Nanobody design against a Cytophagales DUF4440 protein

The target is a DUF4440 domain-containing protein from Cytophagales, and the sequence used may be a single domain of it.

Target sequence: MPTTATSIRDEIRRANDTFEASFARGDSAAIARLYTDGGVVLPTGMEPIQGTAGIQAFWQGAMEMGIKQVKLKTREVEELEDTAIELGNYTLFAGNGQQIDQGKYMVVWKEQGGHWKLHQDIWNTNIPAAS

The site spans a helical stretch that includes F58, G61 and M65, strand residues such as I100, D101 and T125, and loops carrying M46, I49, Q98 and I127. The binder is a nanobody (VHH), numbered sequentially along the chain rather than by an antibody scheme.

Starting nanobody: QVQLVESGGGLVQAGGSLRLSCAASGSISYLNNMGWYRQAPGKQRELVAAISSLNATDYADSVKGRFTISRDNAKNTVYLQMNSLKPGDTAVYYCNLKNLIPTGMEEYWGQGTQVTVSS

Predicted structure:
């Protein structure tokens, strides 16, 4: 039977739009609520951060570093029953619209309480590291 | 647990150049932002230039084209090349480092180095 990737992709796009809007207004609590209760973020250079409070604190810190806007662009979505795997690209901007990072991400999505939520979230930059 | 050591300040004639250095040591995050702020007497501290660990730069409008920030990530050192200096650049220059850590953002400041531009 064909999978309706368009429907899942539309729901993921909606959640990503909410992520972007919440980030732009500095609402780290709203961002944290987009993750599942046991959700985890996997930033470069630190241990995994799990759970709503930790995820909120991390994104609050990112905002305080000067990241004011996030743009997320879905490339691929694979649906696996109650799980979806998204591959995409991100761009980060400062308050004056200046691009400060761009890279790629992978998100494992889970359905929780009738809503698709971020469950595992990993990303890394396309900008080459200075040696 | 981050220490910042500034050097390179001093007295210089208008039109001259100085190069500031700031070496960071301690627990420095992969994602960090280093930069220079300045404060002249009676004025608020203002951003001069910043550079992230990913080499994204930000400059105050008043220094664009005259100042260049760079960093050596292997040494955790940031440099500010200041050319075409004006008396209005006279200030104490402070090194700043922002670390992104699991519990948010940690910020560190250097002791400051005096830059005096004589006319």
């Amino acid at each position: 039977m064909p999978t309706t990737a368009t429907s899942i992709r539309d729901e993921i796009r909606r959640a990503n739009d909410t992520f972007e809007a919440s980030f732009a207004r500095g609402d780290s609590a709203a961002i944290a609520r987009l993750y599942t209760d046991g959700g985890v973020v996997l930033p470069t250079g630190m241990e995994p951060i799990q759970g709503t409070a930790g995820i909120q604190a991390f994104w609050q810190g990112a905002m305080e570093m000067g990241i004011k806007q996030v743009k997320l662009k879905t490339r691929e979505v694979e649906e696996l029953e109650d799980t979806a795997i998204e591959l995409g690209n991100y761009t980060l901007f400062a308050g004056n619209g200046q691009q400060i990072d761009q890279g790629k991400y992978m998100v494992v999505w889970k359905e929780q309480g009738g809503h698709w939520k971020l469950h595992q979230d990993i990303w890394n930059t396309n900008i080459p590291a200075a040696s | 647990q981050v220490q910042l050591v500034e050097s390179g300040g001093g007295l210089v004639q208008a039109g001259g150049s100085l190069r500031l250095s700031c070496a960071a040591s301690g627990s420095i995050s992969y994602l960090n932002n280093m930069g220079w702020y300045r404060q002249a007497p009676g004025k608020q501290r203002e951003l001069v230039a910043a550079i992230s660990s990913l080499n994204a730069t930000d400059y105050a409008d008043s220094v664009k084209g005259r100042f260049t920030i760079s960093r050596d990530n292997a040494k955790n050192t940031v440099y500010l090349q200041m050319n075409s200096l004006k008396p209005g650049d006279t200030a104490v220059y402070y090194c700043n480092l922002k670390n992104l850590i699991p519990t948010g953002m940690e910020e560190y400041w250097g002791q400051g180095t005096q830059v005096t531009v004589s006319s």

All structures and binding effects described here are computed, not measured in a laboratory. Each mutant is built on, and compared with, the best design so far, called the parent. Every swap is in the nanobody.

1. Binding-wise, the S52L mutant is predicted to be improved. In CDR2, S52 has no stable contact with the target, whereas leucine reaches target I100. Nanobody L31 also gains target M65 and nanobody A56 gains target Q98, while nanobody L54 loses target I127. Replacing a small polar side chain with a larger aliphatic one probably helps by covering exposed hydrophobic surface. S52L is carried forward.

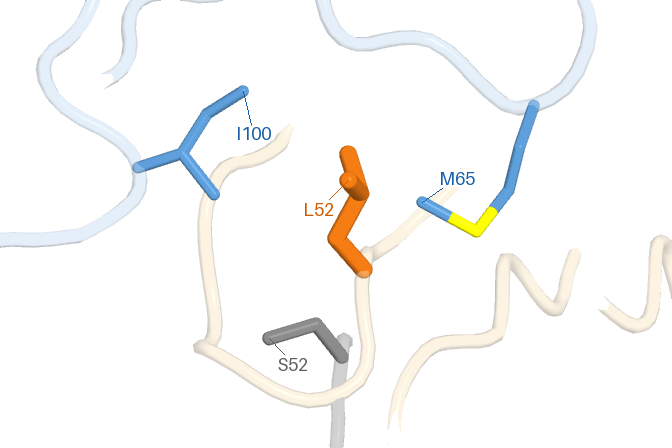
S52L near target M65 and I100, with the old side chain in gray, the new one in orange and target residues in blue. In every panel, a dashed line is a polar contact in that particular model; the description keeps to bonds found in a majority of the models.

2. Under Y30R/N33T, predicted affinity goes down sharply. Both swaps are in CDR1. Y30 rests against target T44, but arginine only grazes T44 and G45. At position 33, threonine keeps the hydrogen bond to the backbone of target M65 but loses the asparagine's packing there. Both positions give up close contact, so this mutant alone cannot apportion the cost. The parent stays.

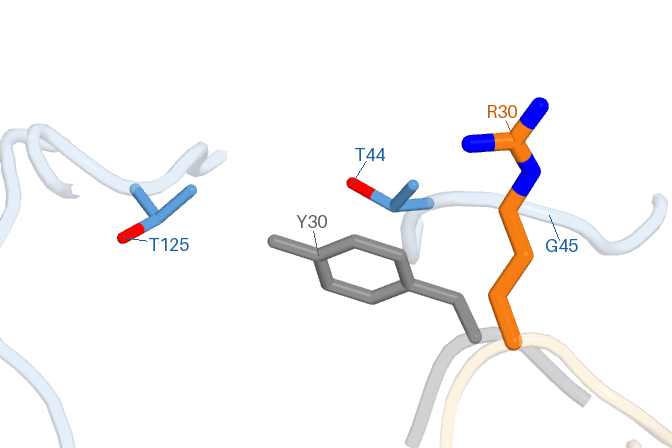
Y30R with target T44, G45 and T125.

3. Grafting Y30R alone onto the parent loosens its predicted grip, though less than the pair does. Here arginine lies against target T44 just as tyrosine does, so the contacts do not explain the loss. A flat aromatic ring may suit this surface better than a flexible, charged chain. Y30 is retained.

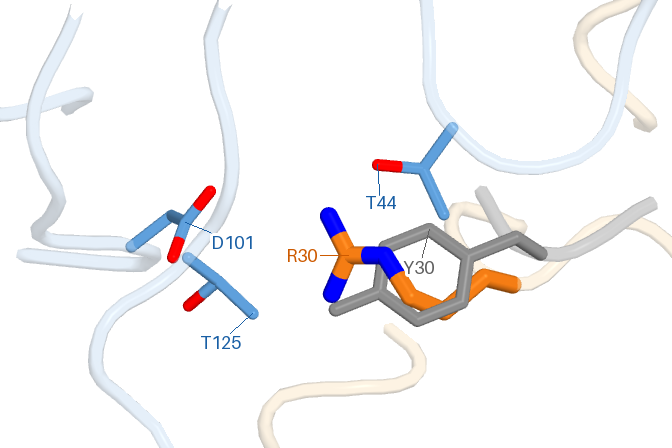
Y30R with target T44, D101 and T125.

4. The G104Y mutant is predicted to bind far worse. G104, in CDR3, only skims target A57 and G61. Tyrosine meets target Q60, G61 and E64 and hydrogen-bonds to E64, but neighbouring nanobody M105 loses G61 and E64. The ring appears to crowd out a useful neighbour, and the loop may also need glycine's flexibility. New contacts need not be a net gain, and the swap is dropped.

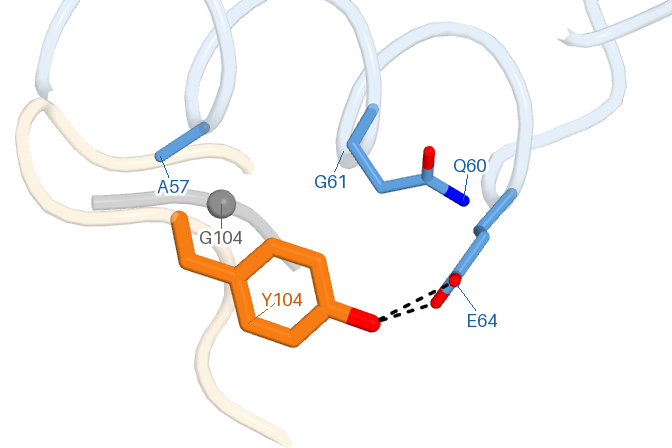
G104Y with target A57, Q60, G61 and E64.

5. Under T103S, predicted affinity holds about steady. Threonine and serine at this CDR3 position both make only marginal contact with target A57, so the lost methyl group probably contributes little. Nanobody Y30 picks up target T125 without an evident benefit. The parent is unchanged.

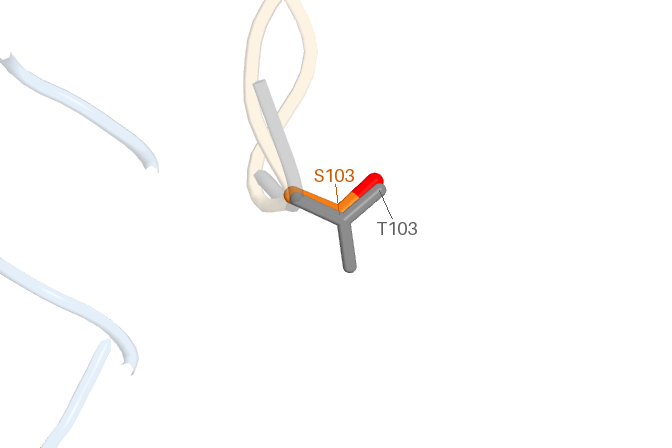
T103S, with no target residue close enough to be drawn.

6. Introducing N33T alone leaves the modelled grip essentially unchanged. Threonine again preserves the hydrogen bond to the backbone of target M65 while giving up the packing, which therefore seems dispensable in this parent. Since Y30R/N33T fares worse than Y30R, however, a swap tolerated alone may still cost something beside another. N33 stays.

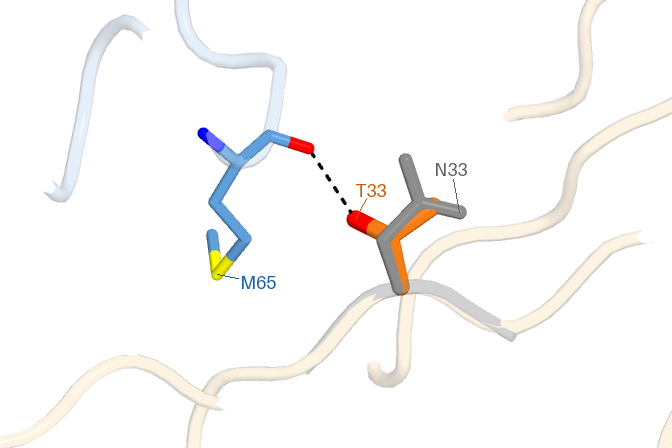
N33T with target M65.

7. In predicted binding, the L100P mutant is severely impaired. L100 in CDR3 sits against target F58, G61, A62 and M65, a hydrophobic patch on the helix. Proline keeps M65 and picks up target M46 but loses the rest. Its short ring probably cannot fill the space that leucine occupies, and it may also bend the loop. The swap is dropped.

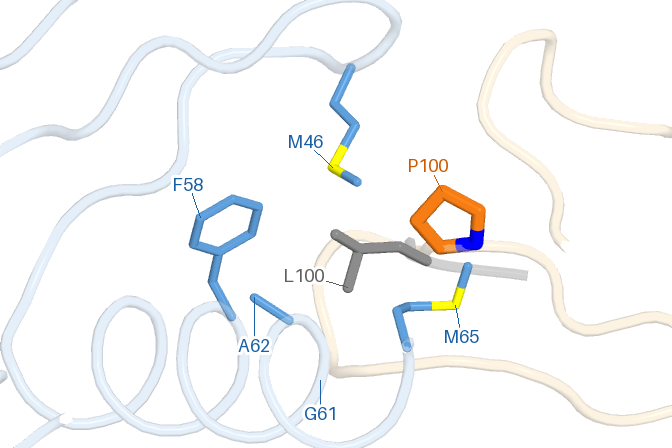
L100P with target M46, F58, G61, A62 and M65.

8. Under M105H, computed affinity falls steeply. This CDR3 methionine lies along target G61, E64 and M65. Histidine retains only E64, to which it adds a hydrogen bond, while nanobody L52 gains target M65. The polar bond apparently cannot replace a flexible, nonpolar chain spread over the helix. As with G104Y, a bond to E64 comes with lost packing at position 105. M105 is retained.

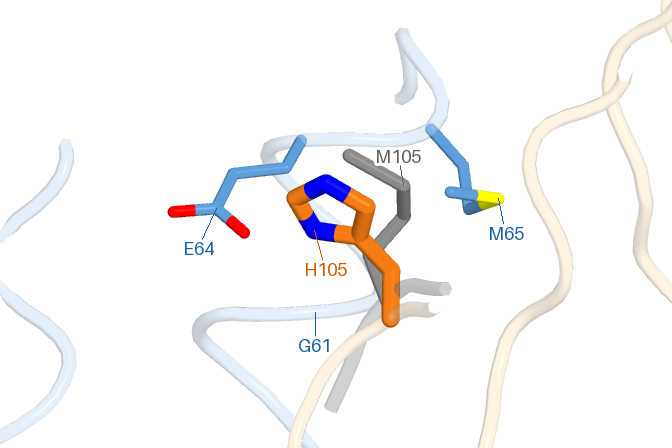
M105H with target G61, E64 and M65.

9. Grafting T57V/G104A onto the parent weakens its predicted hold. T57 in CDR2 makes backbone hydrogen bonds to target N96 and Q98, and valine keeps only the bond to Q98. Alanine at 104 still skims target G61 but no longer A57. Nanobody L31 loses target M65 and nanobody A56 loses target Q98, while nanobody L54 gains target T125. A shift in CDR2 or the loss of glycine could be responsible, and neither swap is kept.

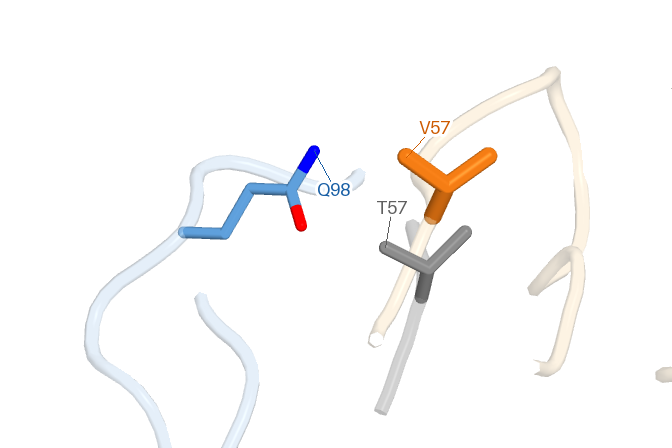
T57V with target Q98.

10. For binding, the L54R/I101T mutant is a predicted improvement. In CDR2, L54 contacts target I100 and D101, whereas arginine lies against target I127. In CDR3, both isoleucine and threonine at 101 merely brush target M46 and F58. Nanobody L52 gains target M65 and G66, and nanobody Y30 moves from target T44 to T125. Nanobody L31 loses target M65, and nanobody A56 loses target I100. The gain may come from this resettling of the interface, but neither swap can be credited alone. Both are carried forward.

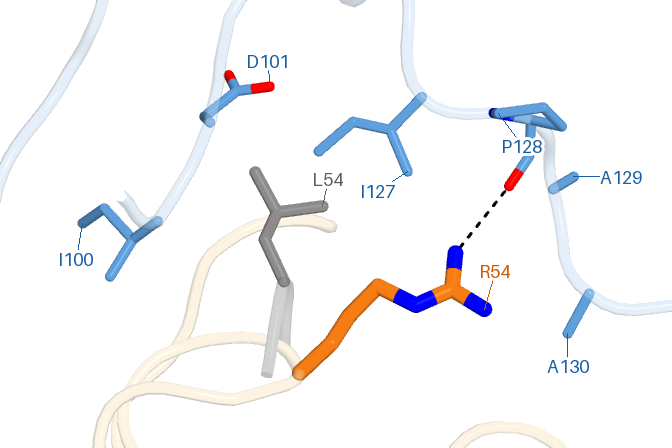
L54R with target I100, D101, I127, P128, A129 and A130.

11. Under P102V/T103F, expected affinity is about the same. Valine preserves the contacts of CDR3 proline 102 with target M46 and I49, suggesting that another compact nonpolar residue can serve. Phenylalanine at 103, despite its size, comes no more than lightly against target A57. Nanobody L100 loses the contact with target M46 that it has in this parent. The parent stays.

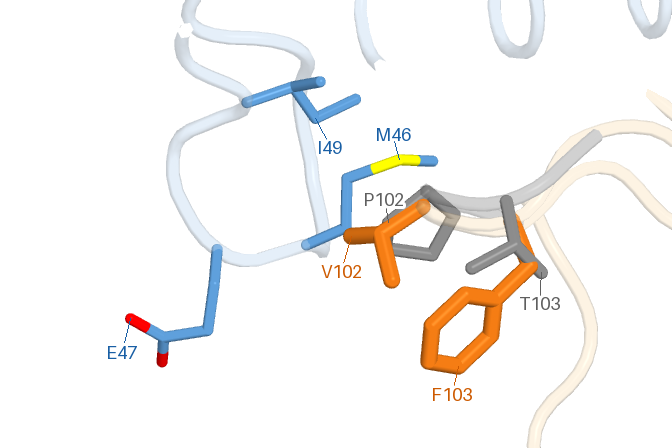
P102V/T103F with target M46, E47 and I49.

12. Placing L100F in the parent greatly loosens its predicted grip. Phenylalanine meets the same target residues as leucine, namely M46, F58, G61, A62 and M65, and nanobody L52 even gains target I67. The contacts do not account for the drop. Taken with L100P, it suggests that shape matters here as well as hydrophobicity, with a rigid ring fitting less well than a branched chain. L100 is retained.

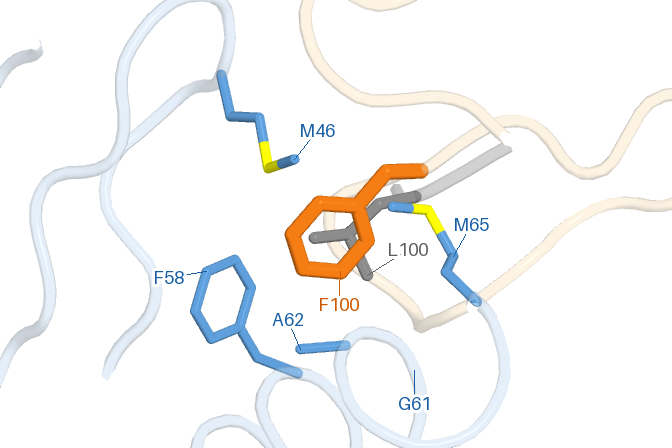
L100F with target M46, F58, G61, A62 and M65.

13. The S53G/T103R mutant is predicted to bind better. Position 53 in CDR2 only grazes target I100 before and after, and the same holds for position 103 and target A57. The contacts therefore offer no explanation. Glycine might ease the CDR2 turn, or arginine might alter longer-range electrostatics, but the effects are not separated. Both swaps enter the parent.

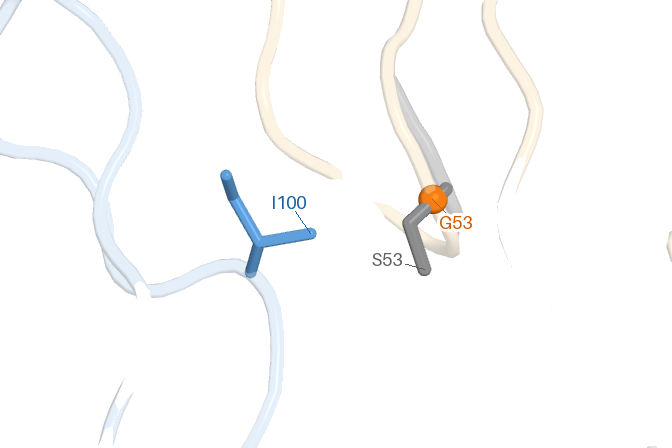
S53G with target I100.

14. Under R54F/P102Y, predicted affinity barely moves. In this parent, R54 contacts target I127 and hydrogen-bonds to the backbone of target P128, and phenylalanine keeps only I127. Tyrosine at 102 keeps target I49 but loses M46. Nanobody Y30 gives up a hydrogen bond to target T125 and regains T44, nanobody A56 loses target Q98, and nanobody L100 loses target M46. These contacts seem negotiable, although opposing effects could be cancelling. The parent is unchanged.

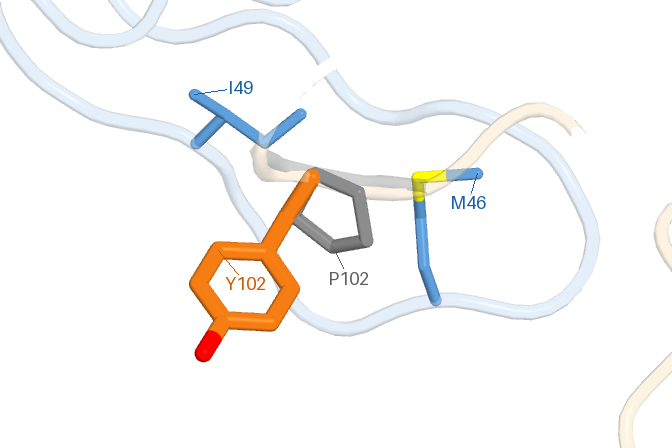
P102Y with target M46 and I49.

15. Grafting N32T/L100R onto the parent sharply weakens its predicted hold. Position 32 in CDR1 only brushes target M65 with either side chain. Arginine at 100 keeps leucine's partners and adds a hydrogen bond to the backbone of target F58. However, nanobody L52 loses target M65, and nanobody M105 loses target G61 and E64. Forcing a charge into the hydrophobic patch is the likelier cause, in line with the other swaps at 100, though N32T is not tested alone. Neither is kept.

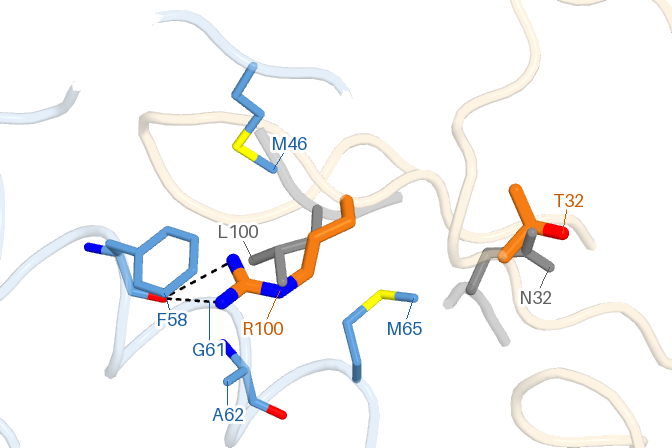
N32T/L100R with target M46, F58, G61, A62 and M65.

The best design is mutant 13, which carries S52L/S53G/L54R/I101T/T103R. It is predicted to bind far better than the starting nanobody, and its interface is modelled with confidence.

Final nanobody: QVQLVESGGGLVQAGGSLRLSCAASGSISYLNNMGWYRQAPGKQRELVAAILGRNATDYADSVKGRFTISRDNAKNTVYLQMNSLKPGDTAVYYCNLKNLTPRGMEEYWGQGTQVTVSS

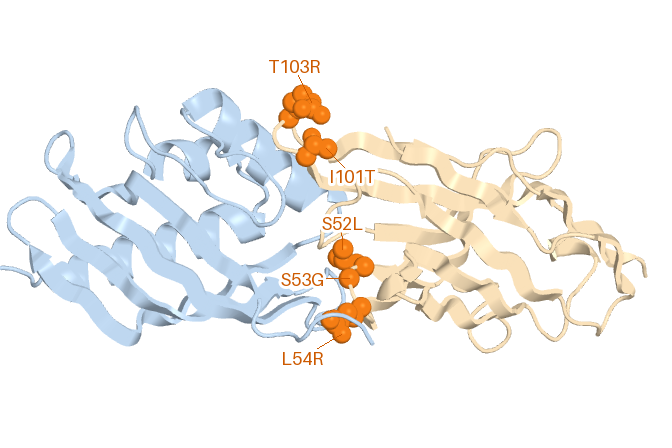
The whole final complex, with the target in pale blue, the nanobody in pale orange and side chains that differ from the start as orange spheres.

The predictions favor nonpolar, closely fitted coverage of the target helix around F58, G61 and M65. On the nanobody, that means leucine at 100, methionine at 105 and glycine beside it at 104. They also favor leucine at 52, bridging target M65, G66 and I100, and tyrosine over arginine at 30. T57, with its backbone bonds to target N96 and Q98, is sensibly kept, though it is never changed alone.

There appears to be more freedom at nanobody positions 33, 54, 102 and 103. The best design bonds N33 to the backbone of target M65, lays R54 against target I127 and sets P102 against target M46 and I49, but alternatives are tolerated in some combinations. S53G/T103R and L54R/I101T are supported only as pairs. The predictions argue against proline, phenylalanine and probably arginine at nanobody position 100, against bulk at 104, and against trading packing on the helix for a hydrogen bond to target E64.